Single-Residue Changes in a Nanobody Against a Bacterial Polyketide Cyclase

The target is a polyketide cyclase from Deinococcus, and the binder is a nanobody. The structures and the binding changes reported here are what a computational model predicts, not what was observed.

Target sequence: MHICTYEAQTQASKEALWQLWTQAKHWPTWDTDLASAELSGPFRQGVTGTLNYKDGTSRTFTVIKCEMLESFVLQIPFVKGVDLIVKRDLKQNGTELKFQQELSFTGAPFAKMMQKGKKEPITRATLKQMEVLIQLLEGQYSPFKEGTGSGNPQTVR
Starting nanobody sequence, numbered sequentially along the chain: EVQLVESGGGLVQAGGSLGLSCSASGLTFGFLLSGWYRQAPGKQREFVARIFRGGTTEYADTVKGRFTISRDNAKNTVYLQMNSLKPEDTAVYYCSSFGSDLEDYWGQGTLVTVSS

The two are predicted to dock like this:
């Protein structure tokens, strides 16, 4: 059951986006609901981890697909019988990096239908997260920064 | 068009074994996960077992240790080996797959009847 898709473009490098997306130490910098995250090993297919939220709750996750610098998929148990799936893709064409995040529920038809009311809050939260991520990519993510860190966010498509 | 077809259902005595298979066709991309669900008369469809793209498996507590899920990627086929069957395992068994298109696909189901 489709939840939402976020698409954007940036002049940032694919390696910069990949680091923000796959290094758990960075996740709280753009997911403002997270206090911390841990991985059981290097970010690759089959690795598991934990998302620790600021409200004291936690969720486990599994990387169920990973293609270096191209794509990965997270599977996150949501409620009994329903998982949240997060698919992230990126493609560099010359100086332009296009990226996409797609969220979906997987599970039995009735169990998924019971989660219809969760689509809007999840969509709003992920839009906020990706807007912060773009701001980090566009100017705040620099090892040589001087003075104030500021950048223009990319438009959502 | 993606189609899933289950086979191997039938009548078996309690304590017996049965193997189910699920063949996929019409898919031009891989599955992220595949699984088995079951529905007994008057009940909701419930999770039985699943296998992720990387080979990790999960089972419902009621079948753990008795059922084994496996996959043959070359044949696009998912298997469920059911051992030590009980009358409570009587249900229509549905195969499922979740594709890289982020959609769930379902088979038509196969009936398993476990007699006492």
């Amino acid at each position: 059951m489709h939840i939402c898709t976020y698409e954007a473009q940036t002049q940032a490098s694919k390696e910069a986006l990949w680091q923000l997306w796959t290094q758990a130490k960075h996740w709280p910098t753009w997911d403002t609901d997270l206090a911390s995250a841990e991985l059981s090993g290097p970010f690759r297919q089959g690795v598991t981890g934990t998302l620790n939220y600021k409200d004291g709750t936690s969720r486990t996750f599994t990387v169920i697909k990973c293609e270096m610098l191209e794509s990965f998929v997270l599977q996150i148990p949501f409620v009994k019988g329903v998982d949240l799936i997060v698919k992230r893709d990126l493609k560099q064409n010359g100086t332009e990096l296009k990226f996409q995040q797609e969220l979906s529920f997987t599970g039995a038809p009735f169990a998924k239908m019971m989660q219809k009311g969760k689509k809007e809050p999840i969509t709003r939260a992920t839009l906020k997260q990706m807007e912060v991520l773009i701001q980090l990519l566009e100017g705040q993510y620099s090892p040589f920064k001087e003075g104030t860190g500021s950048g223009n966010p990319q438009t959502v498509r | 068009e993606v189609q899933l077809v289950e086979s191997g259902g039938g009548l078996v005595q309690a304590g017996g074994s049965l193997g189910l298979s699920c063949s996929a066709s019409g898919l031009t991309f891989g599955f992220l996960l595949s699984g088995w669900y079951r529905q007994a008369p008057g009940k909701q469809r419930e999770f039985v077992a699943r296998i992720f793209r990387g080979g990790t498996t999960e089972y419902a507590d009621t079948v753990k240790g008795r059922f084994t899920i496996s996959r043959d990627n070359a044949k696009n086929t998912v298997y469920l080996q059911m051992n030590s069957l009980k009358p409570e395992d009587t249900a229509v068994y549905y195969c499922s797959s979740f594709g890289s298109d982020l959609e769930d696909y379902w088979g038509q189901g196969t009936l398993v009847t476990v007699s006492s």

Round 1. The change was R53I, in the binder's CDR2. Predicted affinity fell sharply, and the parent sequence was kept. In the parent, the binder's Arg53 lay against the target's Lys65. With isoleucine, the model no longer placed the nanobody with confidence, so no new contacts can be read. Arginine and lysine carry like charges, so lost charge attraction cannot be the reason, and the old contact alone does not explain the size of the fall.

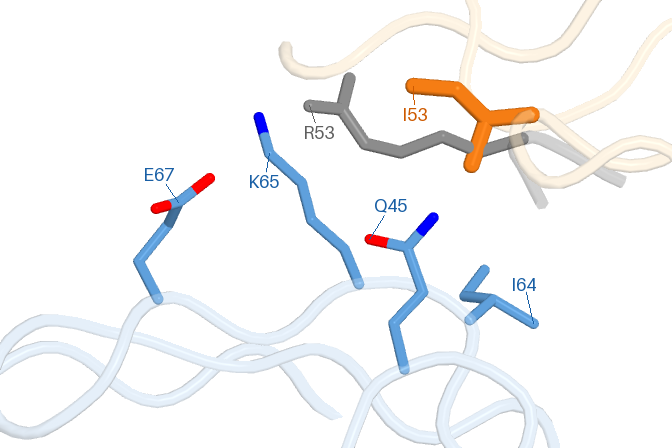
Close-up of R53I, with the old side chain in gray, the new one in orange and the target's Gln45, Ile64, Lys65 and Glu67 in blue. Throughout, dashed lines are the polar contacts of just the one model drawn; the text follows the consensus of the predictions, so the two can differ.

Round 2. F98R, in CDR3, was tried next. Predicted affinity was much lower, and the change was dropped. The binder's Phe98 had packed against Ile85 and Thr106 of the target. The arginine variant had no reliably predicted pose. A likely reason is that a charged side chain is poorly suited to a place where an aromatic ring had rested on a greasy isoleucine.

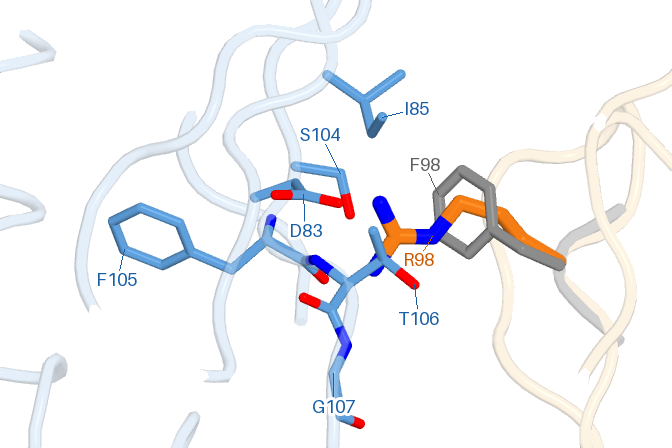
Close-up of F98R, the variant laid onto the earlier design's pose, with the target's Asp83, Ile85, Ser104, Phe105, Thr106 and Gly107.

Round 3. The change D104F replaced an acid in CDR3 with an aromatic residue. It brought a large drop in predicted affinity and was not carried forward. The binder's Asp104 had been busy: its side chain hydrogen-bonded to Thr106 and to the backbone of Gly107, and it formed a salt bridge with the target's Lys112. Phenylalanine can make neither the salt bridge nor those side-chain hydrogen bonds, which probably accounts for the loss of a dependable pose.

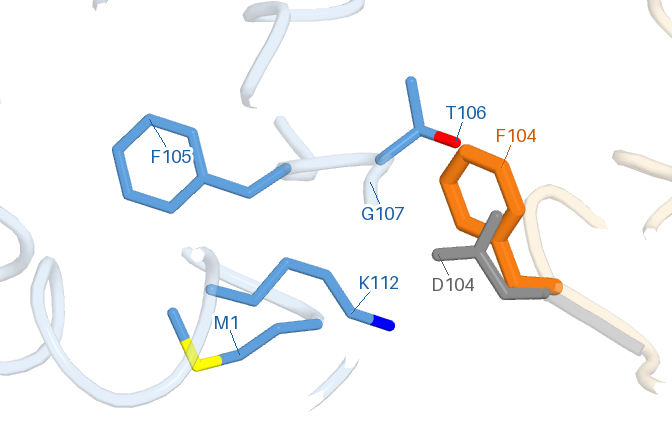
Close-up of D104F, the variant laid onto the earlier design's pose, with the target's Met1, Phe105, Thr106, Gly107 and Lys112.

Round 4. F52M exchanged one hydrophobic CDR2 side chain for another. Predicted affinity was essentially unchanged, and the parent sequence stayed in place. The binder's Phe52 had packed on Ile64 and Gln75 of the target; Met52 kept both contacts and added Thr62. Nearby, the binder's Leu33 also came to rest on Ile64. The likely reading is that methionine replaced the ring's packing without improving on it, and the extra contacts brought no predicted benefit.

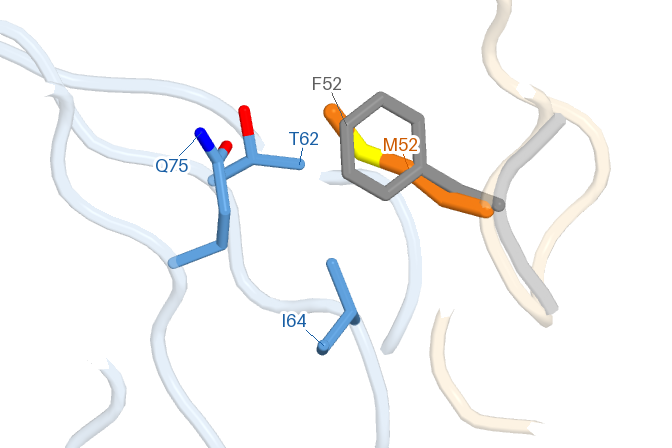
Close-up of F52M, with the target's Thr62, Ile64 and Gln75.

Round 5. S100L put a larger, hydrophobic side chain into CDR3. Predicted affinity fell by a wide margin, and the change was rejected. In the parent, it was the backbone of the binder's Ser100, not its side chain, that hydrogen-bonded to the target's Lys87. Leucine still has a backbone able to make such a bond, yet the model found no trustworthy placement. The added bulk may have disturbed the loop's fit.

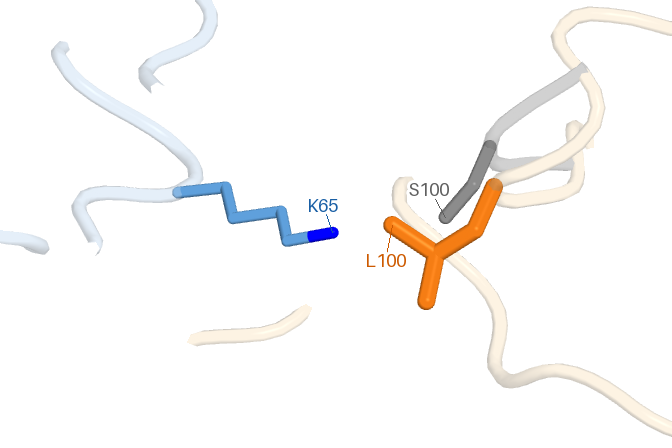
Close-up of S100L, the variant laid onto the earlier design's pose, with the target's Lys65.

Round 6. With R50D, a basic residue of CDR2 became an acidic one. The result was a steep fall in predicted affinity, so Arg50 was retained. That arginine had formed a salt bridge with Asp83 of the target. Aspartate reverses the charge and would set two acids near each other, a probable reason why the predicted complex lost its definition.

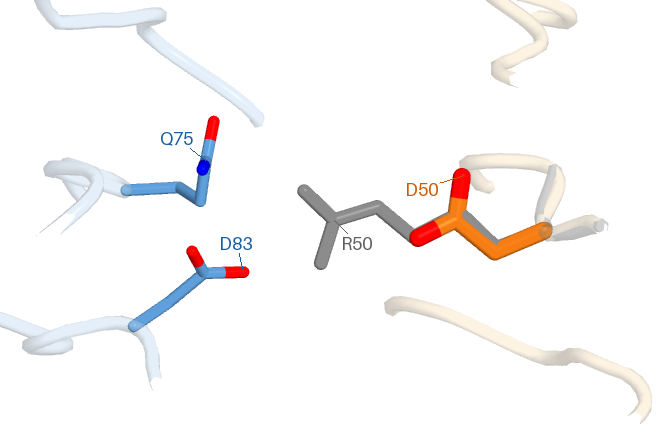
Close-up of R50D, the variant laid onto the earlier design's pose, with the target's Gln75 and Asp83.

Round 7. L33Y enlarged a CDR1 side chain and gave it a hydroxyl group. Predicted affinity was again far lower, and the parent sequence stood. The binder's Leu33 had no steady contact with the target at this stage, so no direct interaction was there to lose. Even so, the tyrosine variant could not be placed confidently. The larger side chain may have been hard to fit, though the contacts do not show this.

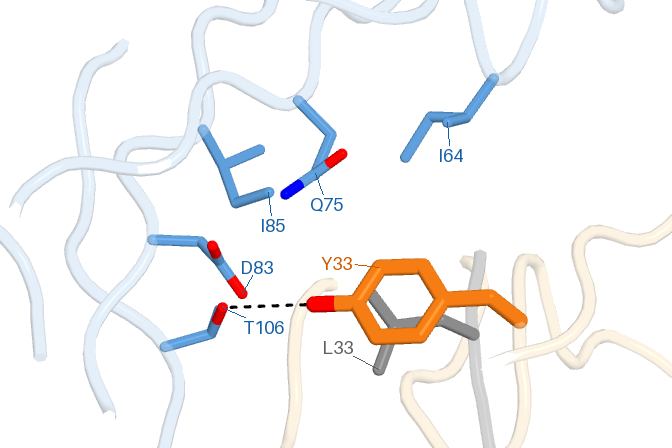
Close-up of L33Y, with the target's Ile64, Gln75, Asp83, Ile85 and Thr106.

Round 8. F52G stripped the side chain from CDR2 position 52. Predicted affinity rose, and F52G entered the parent sequence. The packing of the binder's Phe52 on Ile64 and Gln75 disappeared, and Gly52 made no steady contact of its own. In exchange, the binder's Leu33 packed on Ile64 and its framework residue Arg45 packed on Ala108. Removing the ring may have made room for these contacts. The Leu33 contact alone cannot explain the gain, since F52M acquired it too without any predicted improvement.

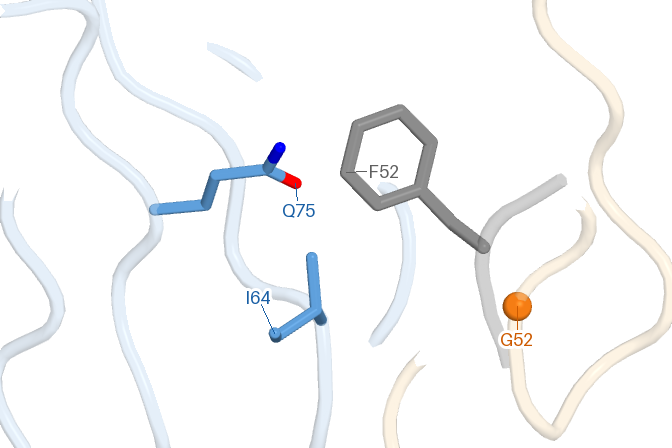
Close-up of F52G, with the target's Ile64 and Gln75.

Round 9. L102Y, in CDR3, was tested on the parent sequence now carrying Gly52. Predicted affinity dropped heavily, and Leu102 was kept. This leucine had packed on the target's Lys87, Glu102 and Ser104, while its backbone hydrogen-bonded to Ser104. The tyrosine variant gave no well-defined complex. Its bulkier, rigid ring probably did not suit the space that leucine had filled.

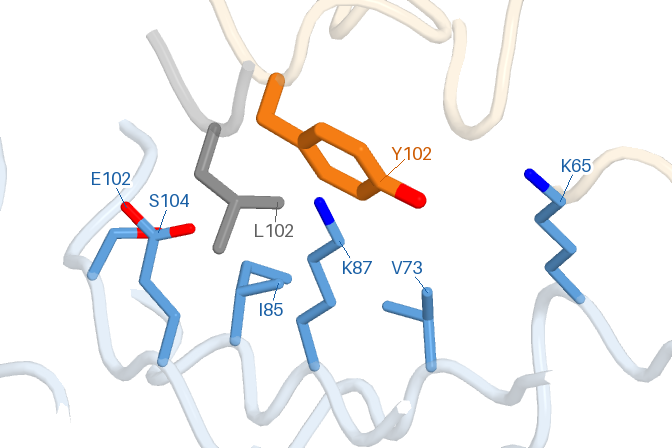
Close-up of L102Y, with the target's Lys65, Val73, Ile85, Lys87, Glu102 and Ser104.

Round 10. L102I made a much subtler change at the same CDR3 position, swapping leucine for its isomer. Predicted affinity nevertheless fell a long way, and the change was not kept. Ile102 of the binder held every contact its predecessor had made, including the backbone hydrogen bond to Ser104, and also reached the target's Ile85. The listed contacts therefore do not explain the result. They show only that similar size and greasiness were not enough here.

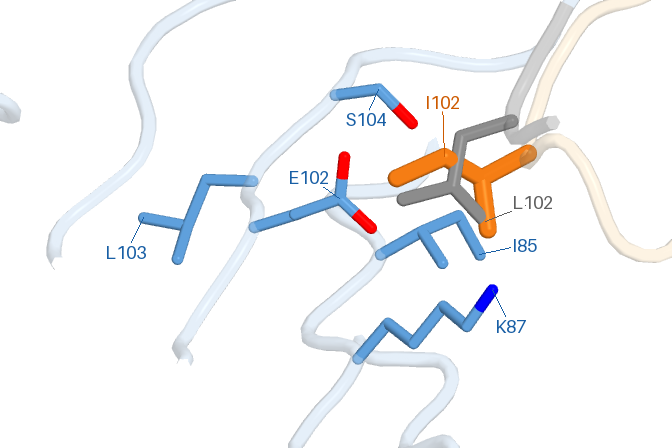
Close-up of L102I, with the target's Ile85, Lys87, Glu102, Leu103 and Ser104.

Round 11. G54P introduced a proline into CDR2. It was predicted to bind far more weakly than the parent sequence, which remained unchanged. The binder's Gly54 had only brushed the target's Gln45, whereas Pro54 packed on Gln45, Gly46 and Ile64, and the neighboring Arg53 gained packing on Gln45. More contact thus came with lower predicted affinity. Proline is much less flexible than glycine, so strain in the loop is a possible cause.

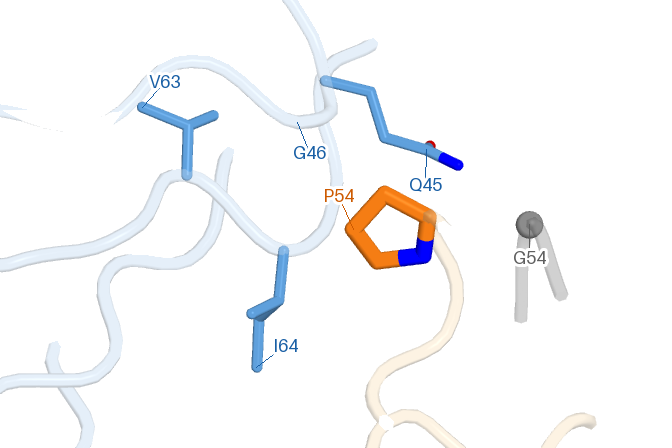
Close-up of G54P, with the target's Gln45, Gly46, Val63 and Ile64.

Round 12. R53S returned to CDR2 position 53 with a small polar residue. Predicted affinity increased, and the change joined F52G in the parent sequence. The binder's Arg53 had packed on the target's Lys65 despite their like charges; Ser53 gave that up and only grazed Gln45 and Ile64. Relief from the charge repulsion may have helped. It cannot be sufficient by itself, because R53I also removed the charge and did badly, although that test was made while Phe52 was still present.

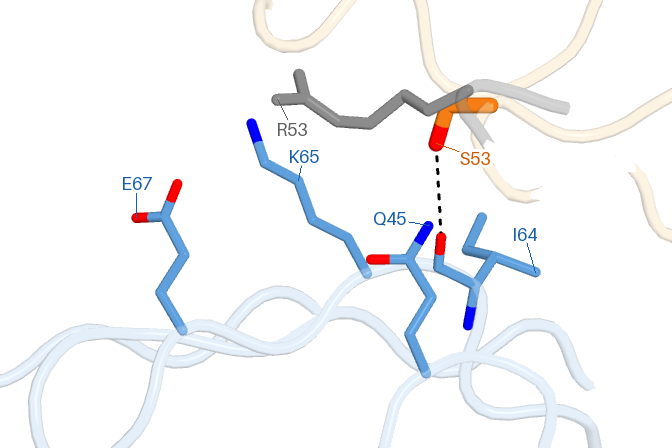
Close-up of R53S, with the target's Gln45, Ile64, Lys65 and Glu67.

Round 13. L102N placed a polar side chain at CDR3 position 102. Predicted affinity went down severely, and leucine stayed. Asn102 of the binder hydrogen-bonded to the target's Lys87 and Glu102 and still packed on Lys87, but packing on Glu102 and Ser104 was lost, as was the backbone hydrogen bond to Ser104. Elsewhere, the binder's Thr56 packed on Thr62. The new polar contacts apparently did not make up for the lost hydrophobic packing and backbone bond.

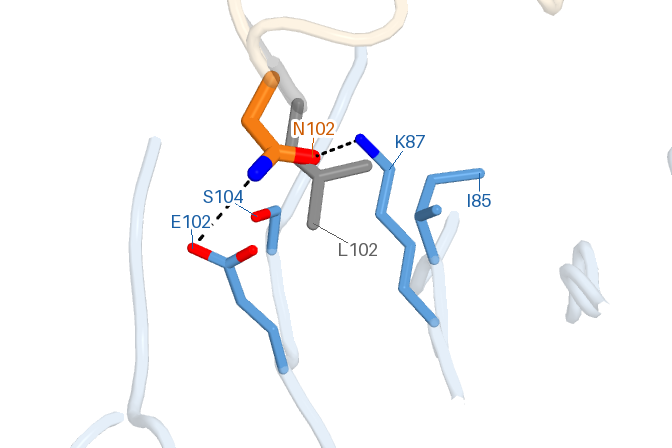
Close-up of L102N, with the target's Ile85, Lys87, Glu102 and Ser104.

Round 14. F98L kept CDR3 position 98 hydrophobic but removed its aromatic ring. Predicted affinity was lower, though the drop was less severe than with F98R, and phenylalanine was retained. The binder's Leu98 still packed on Ile85 and Thr106 of the target, and the adjacent contact set grew as the binder's Leu102 reached Ile85. Since the same residues were touched, the smaller, non-aromatic side chain may simply have filled the site less well.

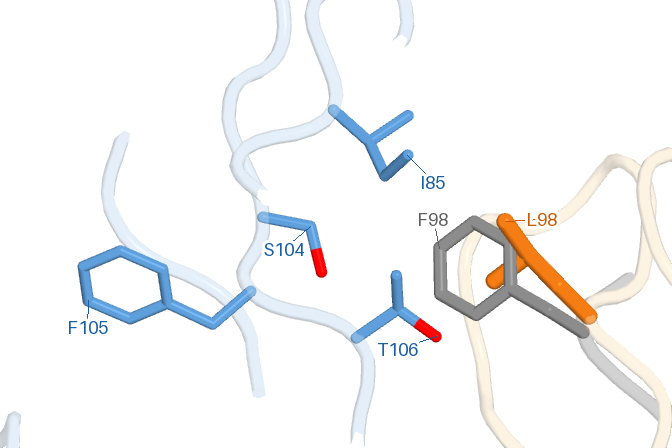
Close-up of F98L, with the target's Ile85, Ser104, Phe105 and Thr106.

Round 15. L102M gave CDR3 position 102 a longer, unbranched hydrophobic side chain. Predicted affinity improved, and L102M was added to the parent sequence. Met102 of the binder preserved the packing on Lys87, Glu102 and Ser104 and the backbone hydrogen bond to Ser104, while extending to the target's Ile85 and Leu103. The binder's Phe98 also gained packing on Ser104. Methionine's length and flexibility plausibly allowed the broader contact.

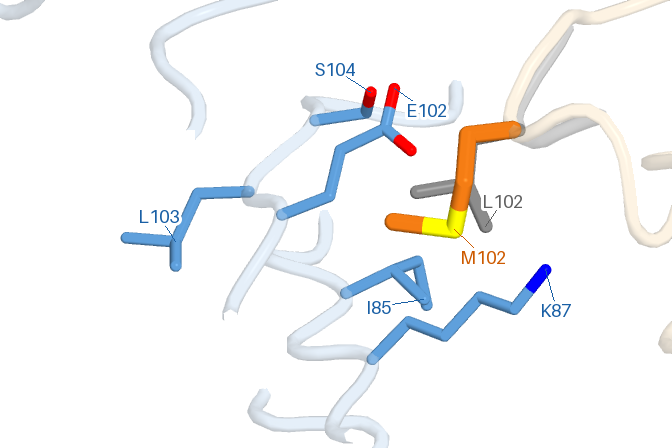
Close-up of L102M, with the target's Ile85, Lys87, Glu102, Leu103 and Ser104.

Round 16. S100T added one methyl group at CDR3 position 100. Predicted affinity barely moved, and the parent sequence was left as it was. The hydrogen bond from the binder's backbone at this position to the target's Lys87 was present before and after. Because the side chain takes no part in that bond, a modest increase in its size would be expected to matter little.

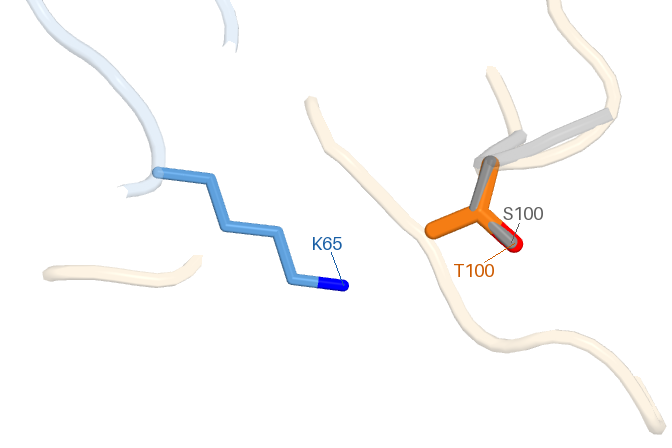
Close-up of S100T, with the target's Lys65.

Round 17. S100G took the side chain away at the same CDR3 position. Predicted affinity was about equal to that of the parent sequence, and serine remained. Gly100 of the binder kept the backbone hydrogen bond to the target's Lys87. This fits the view that the backbone, rather than the serine hydroxyl, supplies the useful contact here.

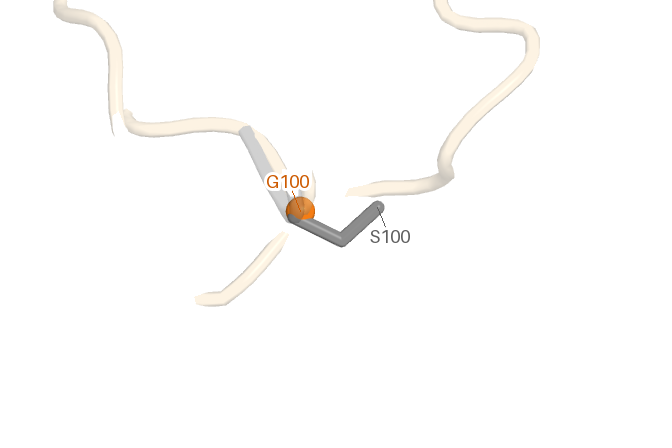
Close-up of S100G, in which no target residue is close enough to be drawn.

Round 18. D104R reversed the charge at CDR3 position 104. Predicted affinity plunged, and Asp104 was retained. The aspartate had kept its side-chain hydrogen bonds to Thr106 and the backbone of Gly107, along with the salt bridge to the target's Lys112. Arginine would bring a positive charge toward that lysine, a likely reason why the model could not settle on a pose.

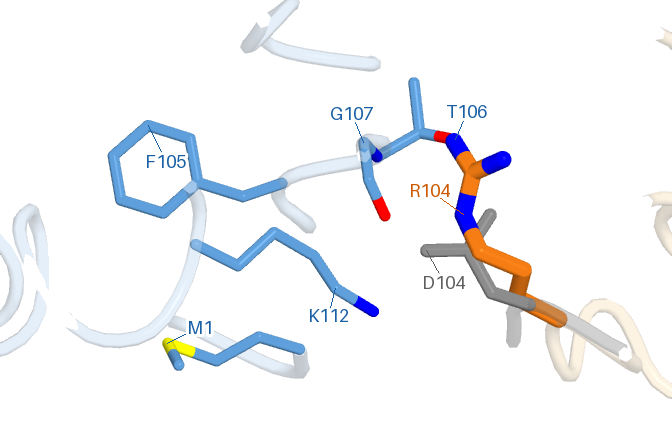
Close-up of D104R, the variant laid onto the earlier design's pose, with the target's Met1, Phe105, Thr106, Gly107 and Lys112.

The best design was therefore the parent sequence carrying F52G + R53S + L102M. Its predicted affinity was far higher than that of the starting nanobody, and its interface was modelled with confidence.

Final nanobody sequence: EVQLVESGGGLVQAGGSLGLSCSASGLTFGFLLSGWYRQAPGKQREFVARIGSGGTTEYADTVKGRFTISRDNAKNTVYLQMNSLKPEDTAVYYCSSFGSDMEDYWGQGTLVTVSS

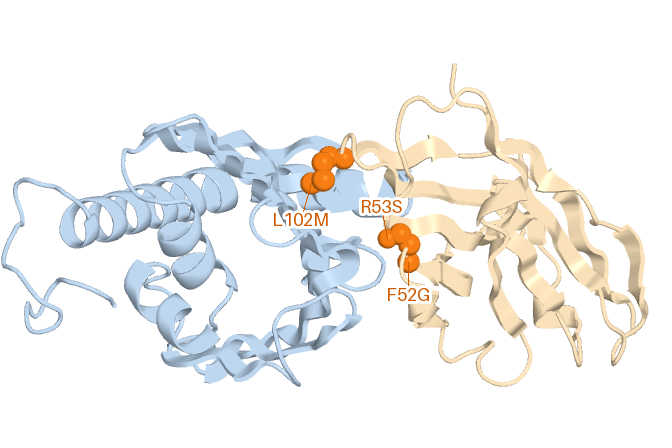
The whole final complex, with the target in pale blue, the binder in pale orange and the side chains that differ from the start shown as orange spheres.

For this target, the predictions favor a binder anchored by charge at two points and by hydrophobic packing between them. Position 50 needs a basic residue to pair with the target's Asp83, and position 104 an acid for Lys112, Thr106 and Gly107; both charge reversals failed, as did an aromatic at 104. Position 98 favors an aromatic side chain against Ile85 and Thr106, with leucine a weaker substitute and arginine a poor one. Position 102 wants a flexible, unbranched hydrophobic side chain: methionine surpassed leucine, while isoleucine, tyrosine and asparagine all fell well short.

At position 100 the backbone contact with Lys87 matters most, so small residues are tolerated and leucine is best avoided. In CDR2, glycine at 52 and serine at 53 were favored over the original bulk and charge, but isoleucine at 53 and proline at 54 were not. Leu33 of CDR1, which packs on Ile64 and Gln75 in the final model, should not be enlarged to tyrosine, at least on the evidence of the starting sequence. Finally, added contacts are no guarantee: L102I and G54P both gained them and were still predicted to bind much more weakly.